Substitutions in a minibinder against a head-tail adaptor protein

The target is a head-tail adaptor protein from Alphaproteobacteria.

Target sequence: MRSGSLRDRVVFEAESLTPDGGGGNMRAWVAAVTTRGQFIPERGRERLETGRLEAALGGVLRVRSSAATRAITPEHRVTINGDVFQIRSVSNPDRRNKMIEMSVERGVAT

Starting binder sequence: MSPELRAILEFEARLNRRMAENAERQLRASGGEYDEDERQYIRQFIAMRKRVIAALEELLRQQ

This is the structural model for those sequences.
Amino acid sequence: MRSGSLRDRVVFEAESLTPDGGGGNMRAWVAAVTTRGQFIPERGRERLETGRLEAALGGVLRVRSSAATRAITPEHRVTINGDVFQIRSVSNPDRRNKMIEMSVERGVAT
Amino acid sequence: MSPELRAILEFEARLNRRMAENAERQLRASGGEYDEDERQYIRQFIAMRKRVIAALEELLRQQ
């Protein structure tokens, strides 16, 4: 109910590529911004006909606007309470920039 | 230890140092953007990165 509660643990990560010594690169996600936020899971109808319970597939993540969080783009990924999500979009605040809203979805990291 | 294992441990130490430095920069730049609970979360995150670094550096010293 309260949309302004910032109790979830949020870590935004940026990808860093480092040569692996074998002609390729090793990808590593590095915590870039560590903050609190509010994850609002998308309430969905039962997606599976079997009734199997799943972790939330996606939703809206709200974080306080700051110099650090304003630099976040869909190229980052985010860990919310230990679960990894992809960032689909970042809302463009059109008034006061007190909060940033992001559409996030559980994805498979490569 | 093998050169491959040493390279892995050194890489992990560098990553954790970068993560700690990023979070420290956040705290220095925060002004009034974070409440005390959020600042404490960031401090705890930094402390964990530093503990991981210390453990990795100890392993690297033992050879």
């Amino acid at each position: 109910m309260r949309s302004g509660s910032l109790r979830d643990r949020v870590v935004f990560e940026a990808e860093s590529l480092t040569p692996d010594g074998g002609g390729g690169n090793m990808r590593a996600w590095v915590a870039a911004v560590t903050t609190r936020g509010q994850f609002i899971p998308e309430r969905g109808r039962e997606r599976l006909e079997t009734g199997r319970l799943e972790a939330a597939l996606g939703g809206v993540l709200r974080v306080r606007s700051s110099a650090a969080t304003r630099a976040i783009t869909p190229e980052h990924r985010v860990t919310i309470n230990g679960d990894v999500f992809q960032i689909r979009s970042v809302s463009n605040p059109d008034r006061r920039n007190k909060m940033i809203e992001m559409s996030v979805e559980r994805g498979v990291a490569t | 230890m093998s050169p491959e294992l040493r390279a892995i441990l050194e890489f992990e130490a560098r990553l954790n140092r970068r993560m700690a430095e990023n979070a420290e920069r956040q705290l220095r730049a925060s002004g009034g953007e974070y409440d005390e609970d959020e600042r404490q979360y960031i401090r705890q995150f930094i402390a964990m990165r530093k503990r991981v670094i210390a453990a990795l550096e100890e392993l690297l010293r033992q050879q």

All structures and binding outcomes here are predictions from modelled complexes, not measurements.

The first trial, R14N, replaces an arginine in the binder's first helix that has no consistent contact with the target. Relative to the starting design, predicted binding is essentially unchanged. The asparagine only grazes target T18, apparently too little to matter. The starting design remains the incumbent, the best design so far and the basis for the next trial.

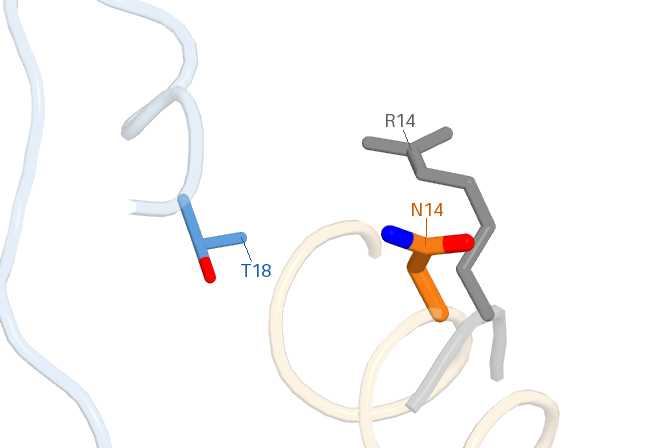
R14N beside target T18, with the old side chain in gray, the new one in orange and the target in blue. In every panel, a dashed line is a polar contact in that particular model; the text goes by what most predictions agree on, which may be fewer bonds.

The second trial combines E33A+Y34H. Binder E33, at the end of the first helix, rests against target S66, while Y34, in the following loop, brushes target T35, R64, S66 and A68. Modelled in complex with the target, the variant is seemingly no different as a binder. The alanine loses the S66 contact and the histidine just reaches R64, suggesting that both original side chains are peripheral. Neither substitution is kept.

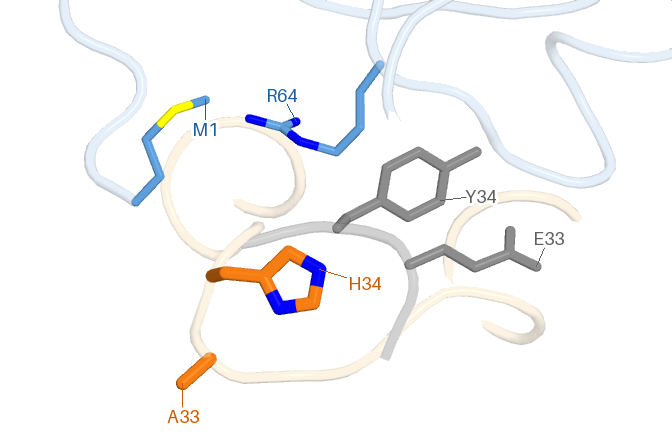
E33A+Y34H near target M1 and R64, with the old binder superimposed on the new pose.

Y41E alters a tyrosine in the binder's second helix that lies against target R9, T34, T35 and R36. With Y41E, the binder is predicted to grip the target far worse, and the incumbent stands. The variant cannot be placed on the target with confidence. Although glutamate might seem a good partner for the arginines, this site probably needs the broad ring, which can cover threonine methyl groups and the hydrocarbon stems of arginine side chains.

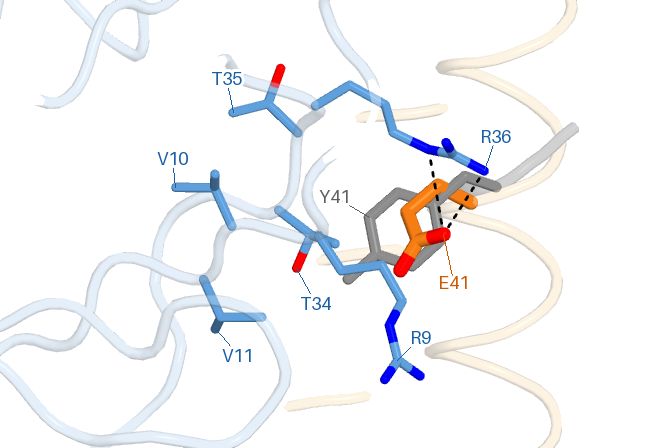
Y41E with target R9, V11 and T34 to R36.

N22D+Q26R changes two amides in the first helix. Binder N22 hydrogen-bonds to the backbone of target A31 and touches A32, while Q26 bonds to the backbone of T34 and lies against V33 and T34. Predicted binding deteriorates sharply, and the pair is discarded. No reliable pose emerges. An amide can both donate and accept hydrogen bonds along an exposed strand, whereas aspartate only accepts and arginine only donates. That may explain the loss, although the two effects cannot be separated.

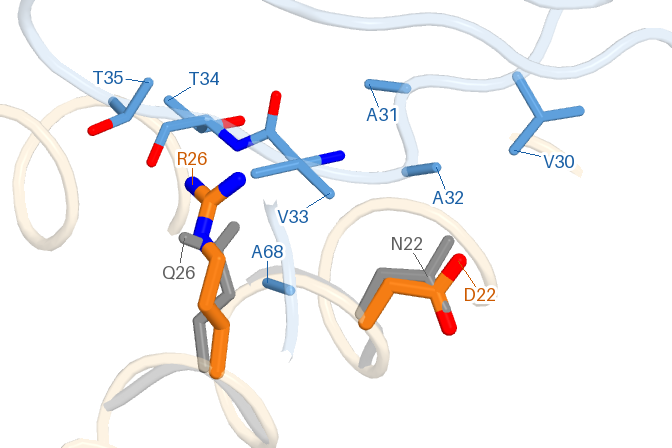
N22D+Q26R along target V30 to T35, with the variant superimposed on the earlier pose.

L15V+S30E also falls in the first helix, where L15 contacts target A28 and S30 has no regular partner. The modelled variant is seemingly a stronger binder and becomes the incumbent. Binder V15 lightly touches target A28 and V30. The new E30 hydrogen-bonds to target S66 and the backbone of A67 and A68, while binder E33 loses its contact with S66. These bonds are conspicuous, but the gain could also come from the shorter side chain at position 15.

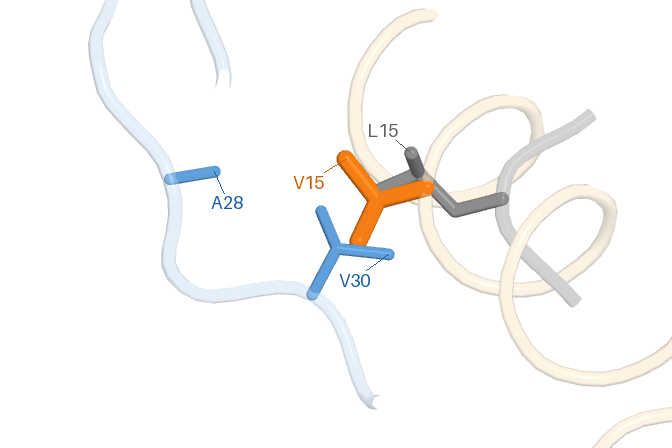
L15V beside target A28 and V30.

E30K reverses the charge of the glutamate that bonds to target S66, A67 and A68. With lysine there, the binder is expected to grip about as well, so E30 stays. The lysine finds no lasting partner, and binder E33 returns to target S66. The glutamate's bonds thus seem dispensable, perhaps because they are exposed to water or because E33 compensates.

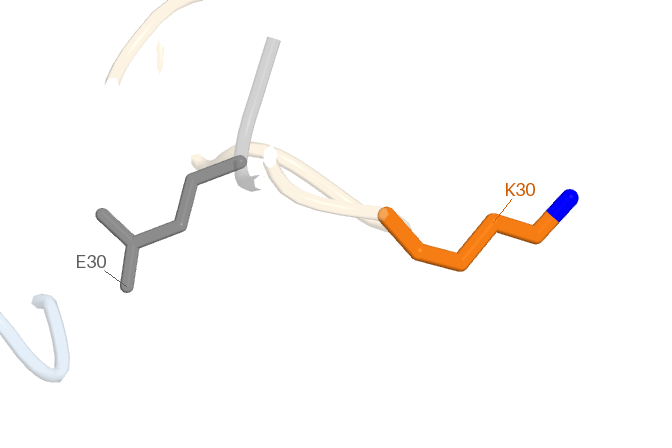
E30K, with the old binder superimposed on the new pose and no target residue close enough to be drawn.

Y34I+F45H pairs a loop position that makes no sustained contact in the incumbent with a second-helix phenylalanine seated on target V11, A31 and T34. Computed binding deteriorates greatly, and neither substitution is retained. Binder I34 skims target R64. H45 touches and hydrogen-bonds to target T34 but no longer reaches V11 or A31. A smaller, polar ring probably covers this hydrophobic patch poorly, though the loop substitution may share responsibility.

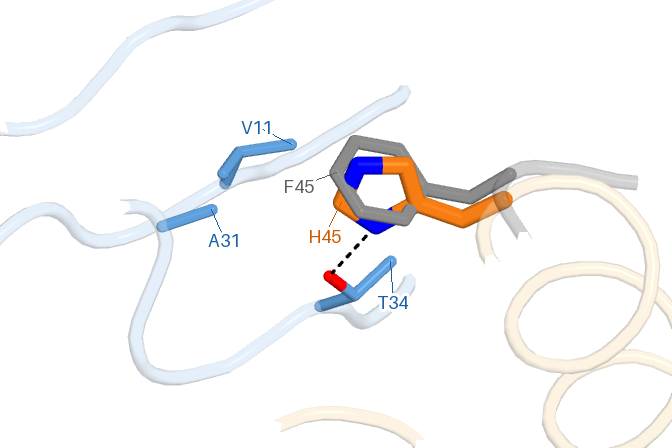
F45H with target V11, A31 and T34.

F11Y+F45L changes two phenylalanines: F11 in the first helix, which lies over target T18, M26 and A28, and F45, on target V11, A31 and T34. The variant is seemingly a much weaker binder in the model and is set aside. Its position on the target is uncertain. Leucine preserves hydrophobicity but lacks the flat ring, while tyrosine adds a hydroxyl that may be hard to accommodate. Either could be costly.

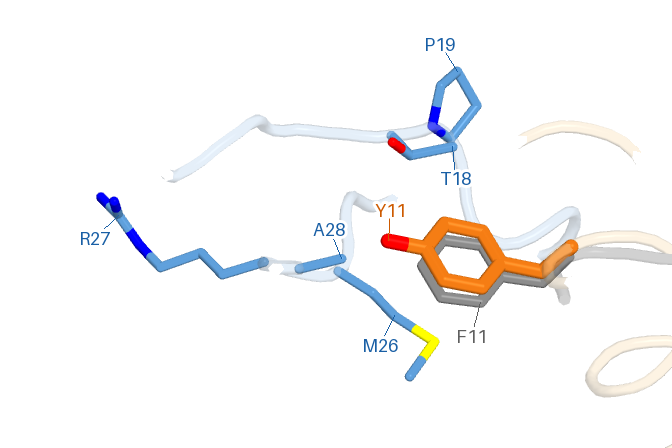
F11Y near target T18, M26 and A28, with the variant superimposed on the earlier pose.

F11V+D35P removes the ring over target T18, M26 and A28, along with a loop aspartate that forms a salt bridge with target R64. With this pair, the binder is predicted to grip better, and both substitutions enter the incumbent. Binder V11 contacts target T18, D20 and M26, and P35 rests against R64. Binder A7, R14 and V15 gain contacts with target D20, T18 and V30 respectively, while binder R18 loses a hydrogen bond to T18. Valine may let the helix settle closer, and proline may stiffen the loop, but the gain belongs to the pair.

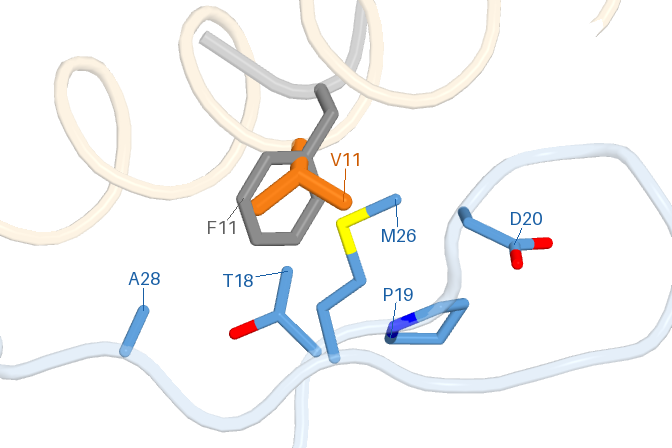
F11V with target T18, D20, M26 and A28.

P35D+E38Y restores the loop aspartate in place of the proline against target R64, and replaces binder E38. This second-helix glutamate hydrogen-bonds to target T35, touches R36 and forms a salt bridge with R64. Relative to the incumbent, predicted binding falls steeply, and the pair is dropped. The model gives no trustworthy arrangement of the complex. Because earlier designs accommodate D35, suspicion falls mainly on the tyrosine, which cannot supply the glutamate's negative charge.

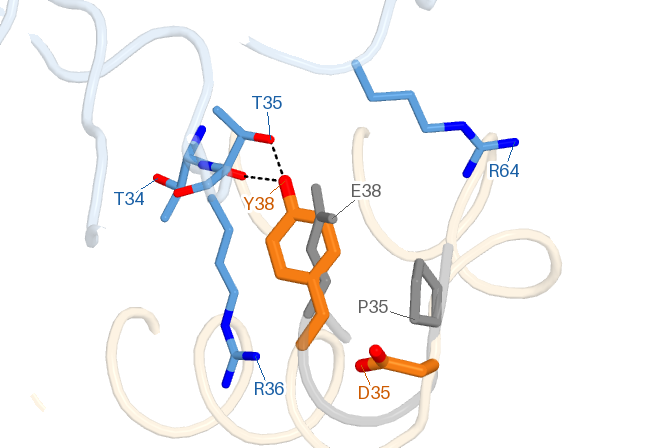
P35D+E38Y with target T34, T35, R36 and R64.

V15I+E38W enlarges binder V15, now against target T18 and V30, and puts tryptophan in place of the glutamate that engages target T35, R36 and R64. The modelled variant appears to be a far weaker binder, leaving the incumbent in place. I15 contacts target A28 instead. W38 lies against target L6, R36 and R64, without the hydrogen bond or salt bridge, and binder A7 and P35 lose their contacts. Aromatic bulk again seems a poor exchange for the carboxylate, although isoleucine may also displace the first helix.

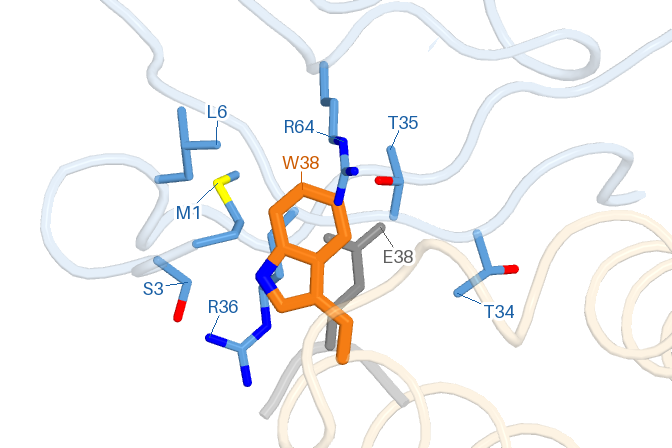
E38W among target L6, T35, R36 and R64.

V11I+E30D lengthens the valine on target T18, D20 and M26 and shortens the glutamate bonded to target S66 and A67. With these substitutions, the predicted grip is far worse, and neither is adopted. Binder I11 keeps D20 and M26 but loses T18, while D30 still bonds to the backbone of A67 and A68. Binder A7, V15 and I42 lose contact with target D20, V30 and T34 respectively. Since position 30 tolerates lysine, isoleucine may be disturbing a close fit, but aspartate's weak preference for helices could also contribute.

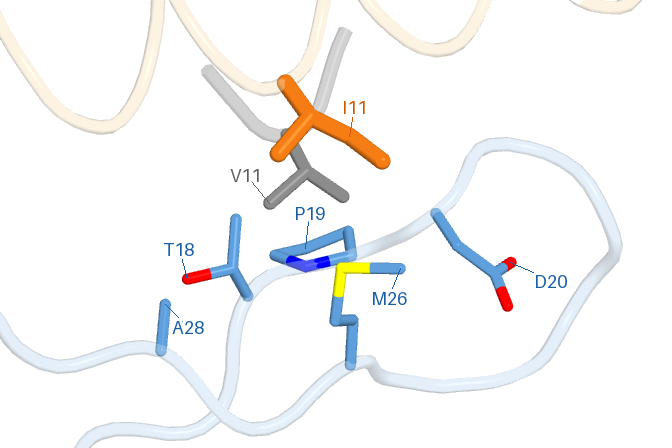
V11I with target T18, D20 and M26.

A7F replaces a small side chain near the start of the first helix that touches target D20. Predicted binding deteriorates, so the alanine stays. The phenylalanine still touches D20, but binder V11, R14 and V15 lose contact with target D20, P19 and V30 respectively. The ring probably props this end of the helix away from the target loop.

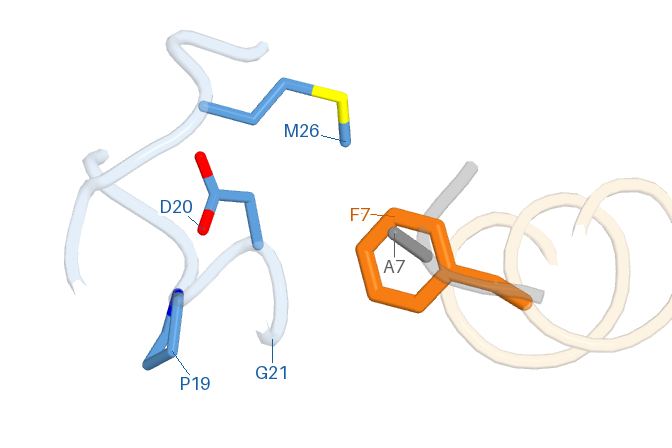
A7F beside target P19, D20, G21 and M26.

M19S shortens a methionine in the middle of the first helix that lies across target V30 and A31. In the modelled complex the variant is seemingly a stronger binder, and it becomes the incumbent. The serine stays against A31 and hydrogen-bonds to its backbone, although the V30 contact disappears, as does that between binder N22 and target A32. A small hydroxyl side chain that pairs with the exposed strand apparently suits this site better than a long, flexible, hydrophobic one.

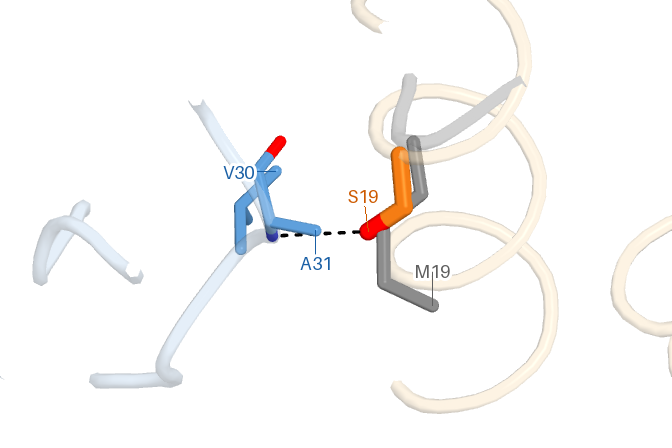
M19S beside target V30 and A31.

E30G removes the side chain that hydrogen-bonds to target S66 and the backbone of A67 and A68. With glycine, the binder is expected to grip about the same, and E30 is retained. The glycine makes no persistent contact. Together with the lysine result, this suggests that the glutamate's bonds add little and that L15V may account for the earlier joint gain, although it is never tested alone.

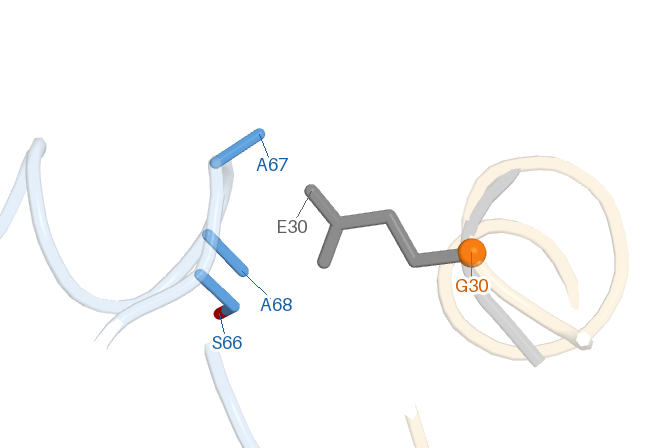
E30G beside target S66, A67 and A68.

Q26A+D37I replaces the glutamine that touches target V33 and bonds to the backbone of T34, together with a second-helix aspartate that only brushes target S3 and R36. Predicted binding deteriorates severely, and the incumbent is kept. No dependable pose is found. Alanine cannot make the glutamine's hydrogen bond, which is the likelier cause, though losing an acid near target R36 may also matter.

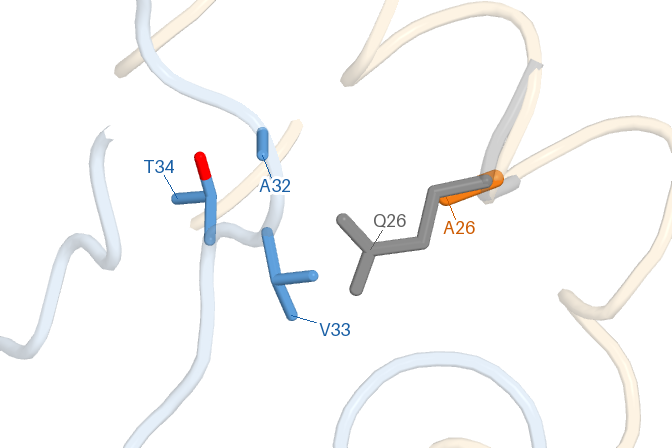
Q26A along target A32, V33 and T34, with the variant superimposed on the earlier pose.

The best design overall carries F11V+L15V+M19S+S30E+D35P. It is predicted to bind far better than the starting design, and its interface is modelled with confidence.

Final binder sequence: MSPELRAILEVEARVNRRSAENAERQLRAEGGEYPEDERQYIRQFIAMRKRVIAALEELLRQQ

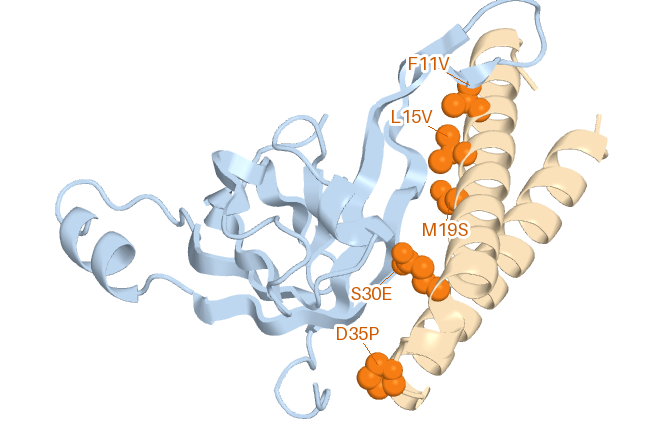
The final complex, with the target in pale blue, the binder in pale orange and the side chains that differ from the start as orange spheres.

Against this target, the predictions favor a first helix that presents compact side chains to the region from target T18 to V30: alanine at binder position 7 and valines at 11 and 15. Further along, they favor neutral hydrogen-bonding groups facing the target backbone, with binder S19 and N22 at A31 and binder Q26 at T34. In the second helix they favor tyrosine at 41 against target R9 and T34 to R36, phenylalanine at 45 on target V11, A31 and T34, and glutamate at 38 to engage target T35 and R64. Proline suits loop position 35, whereas positions 14, 30 and 33 appear permissive in the designs where they are varied.

The predictions argue against bulk at position 7 and against trading the ring at 41 for an acid, each shown by a single substitution. On the less certain evidence of paired substitutions, they also discourage enlarging the valines at 11 and 15, replacing the amides at 22 and 26, putting an aromatic residue at 38, and exchanging F45 for histidine or leucine.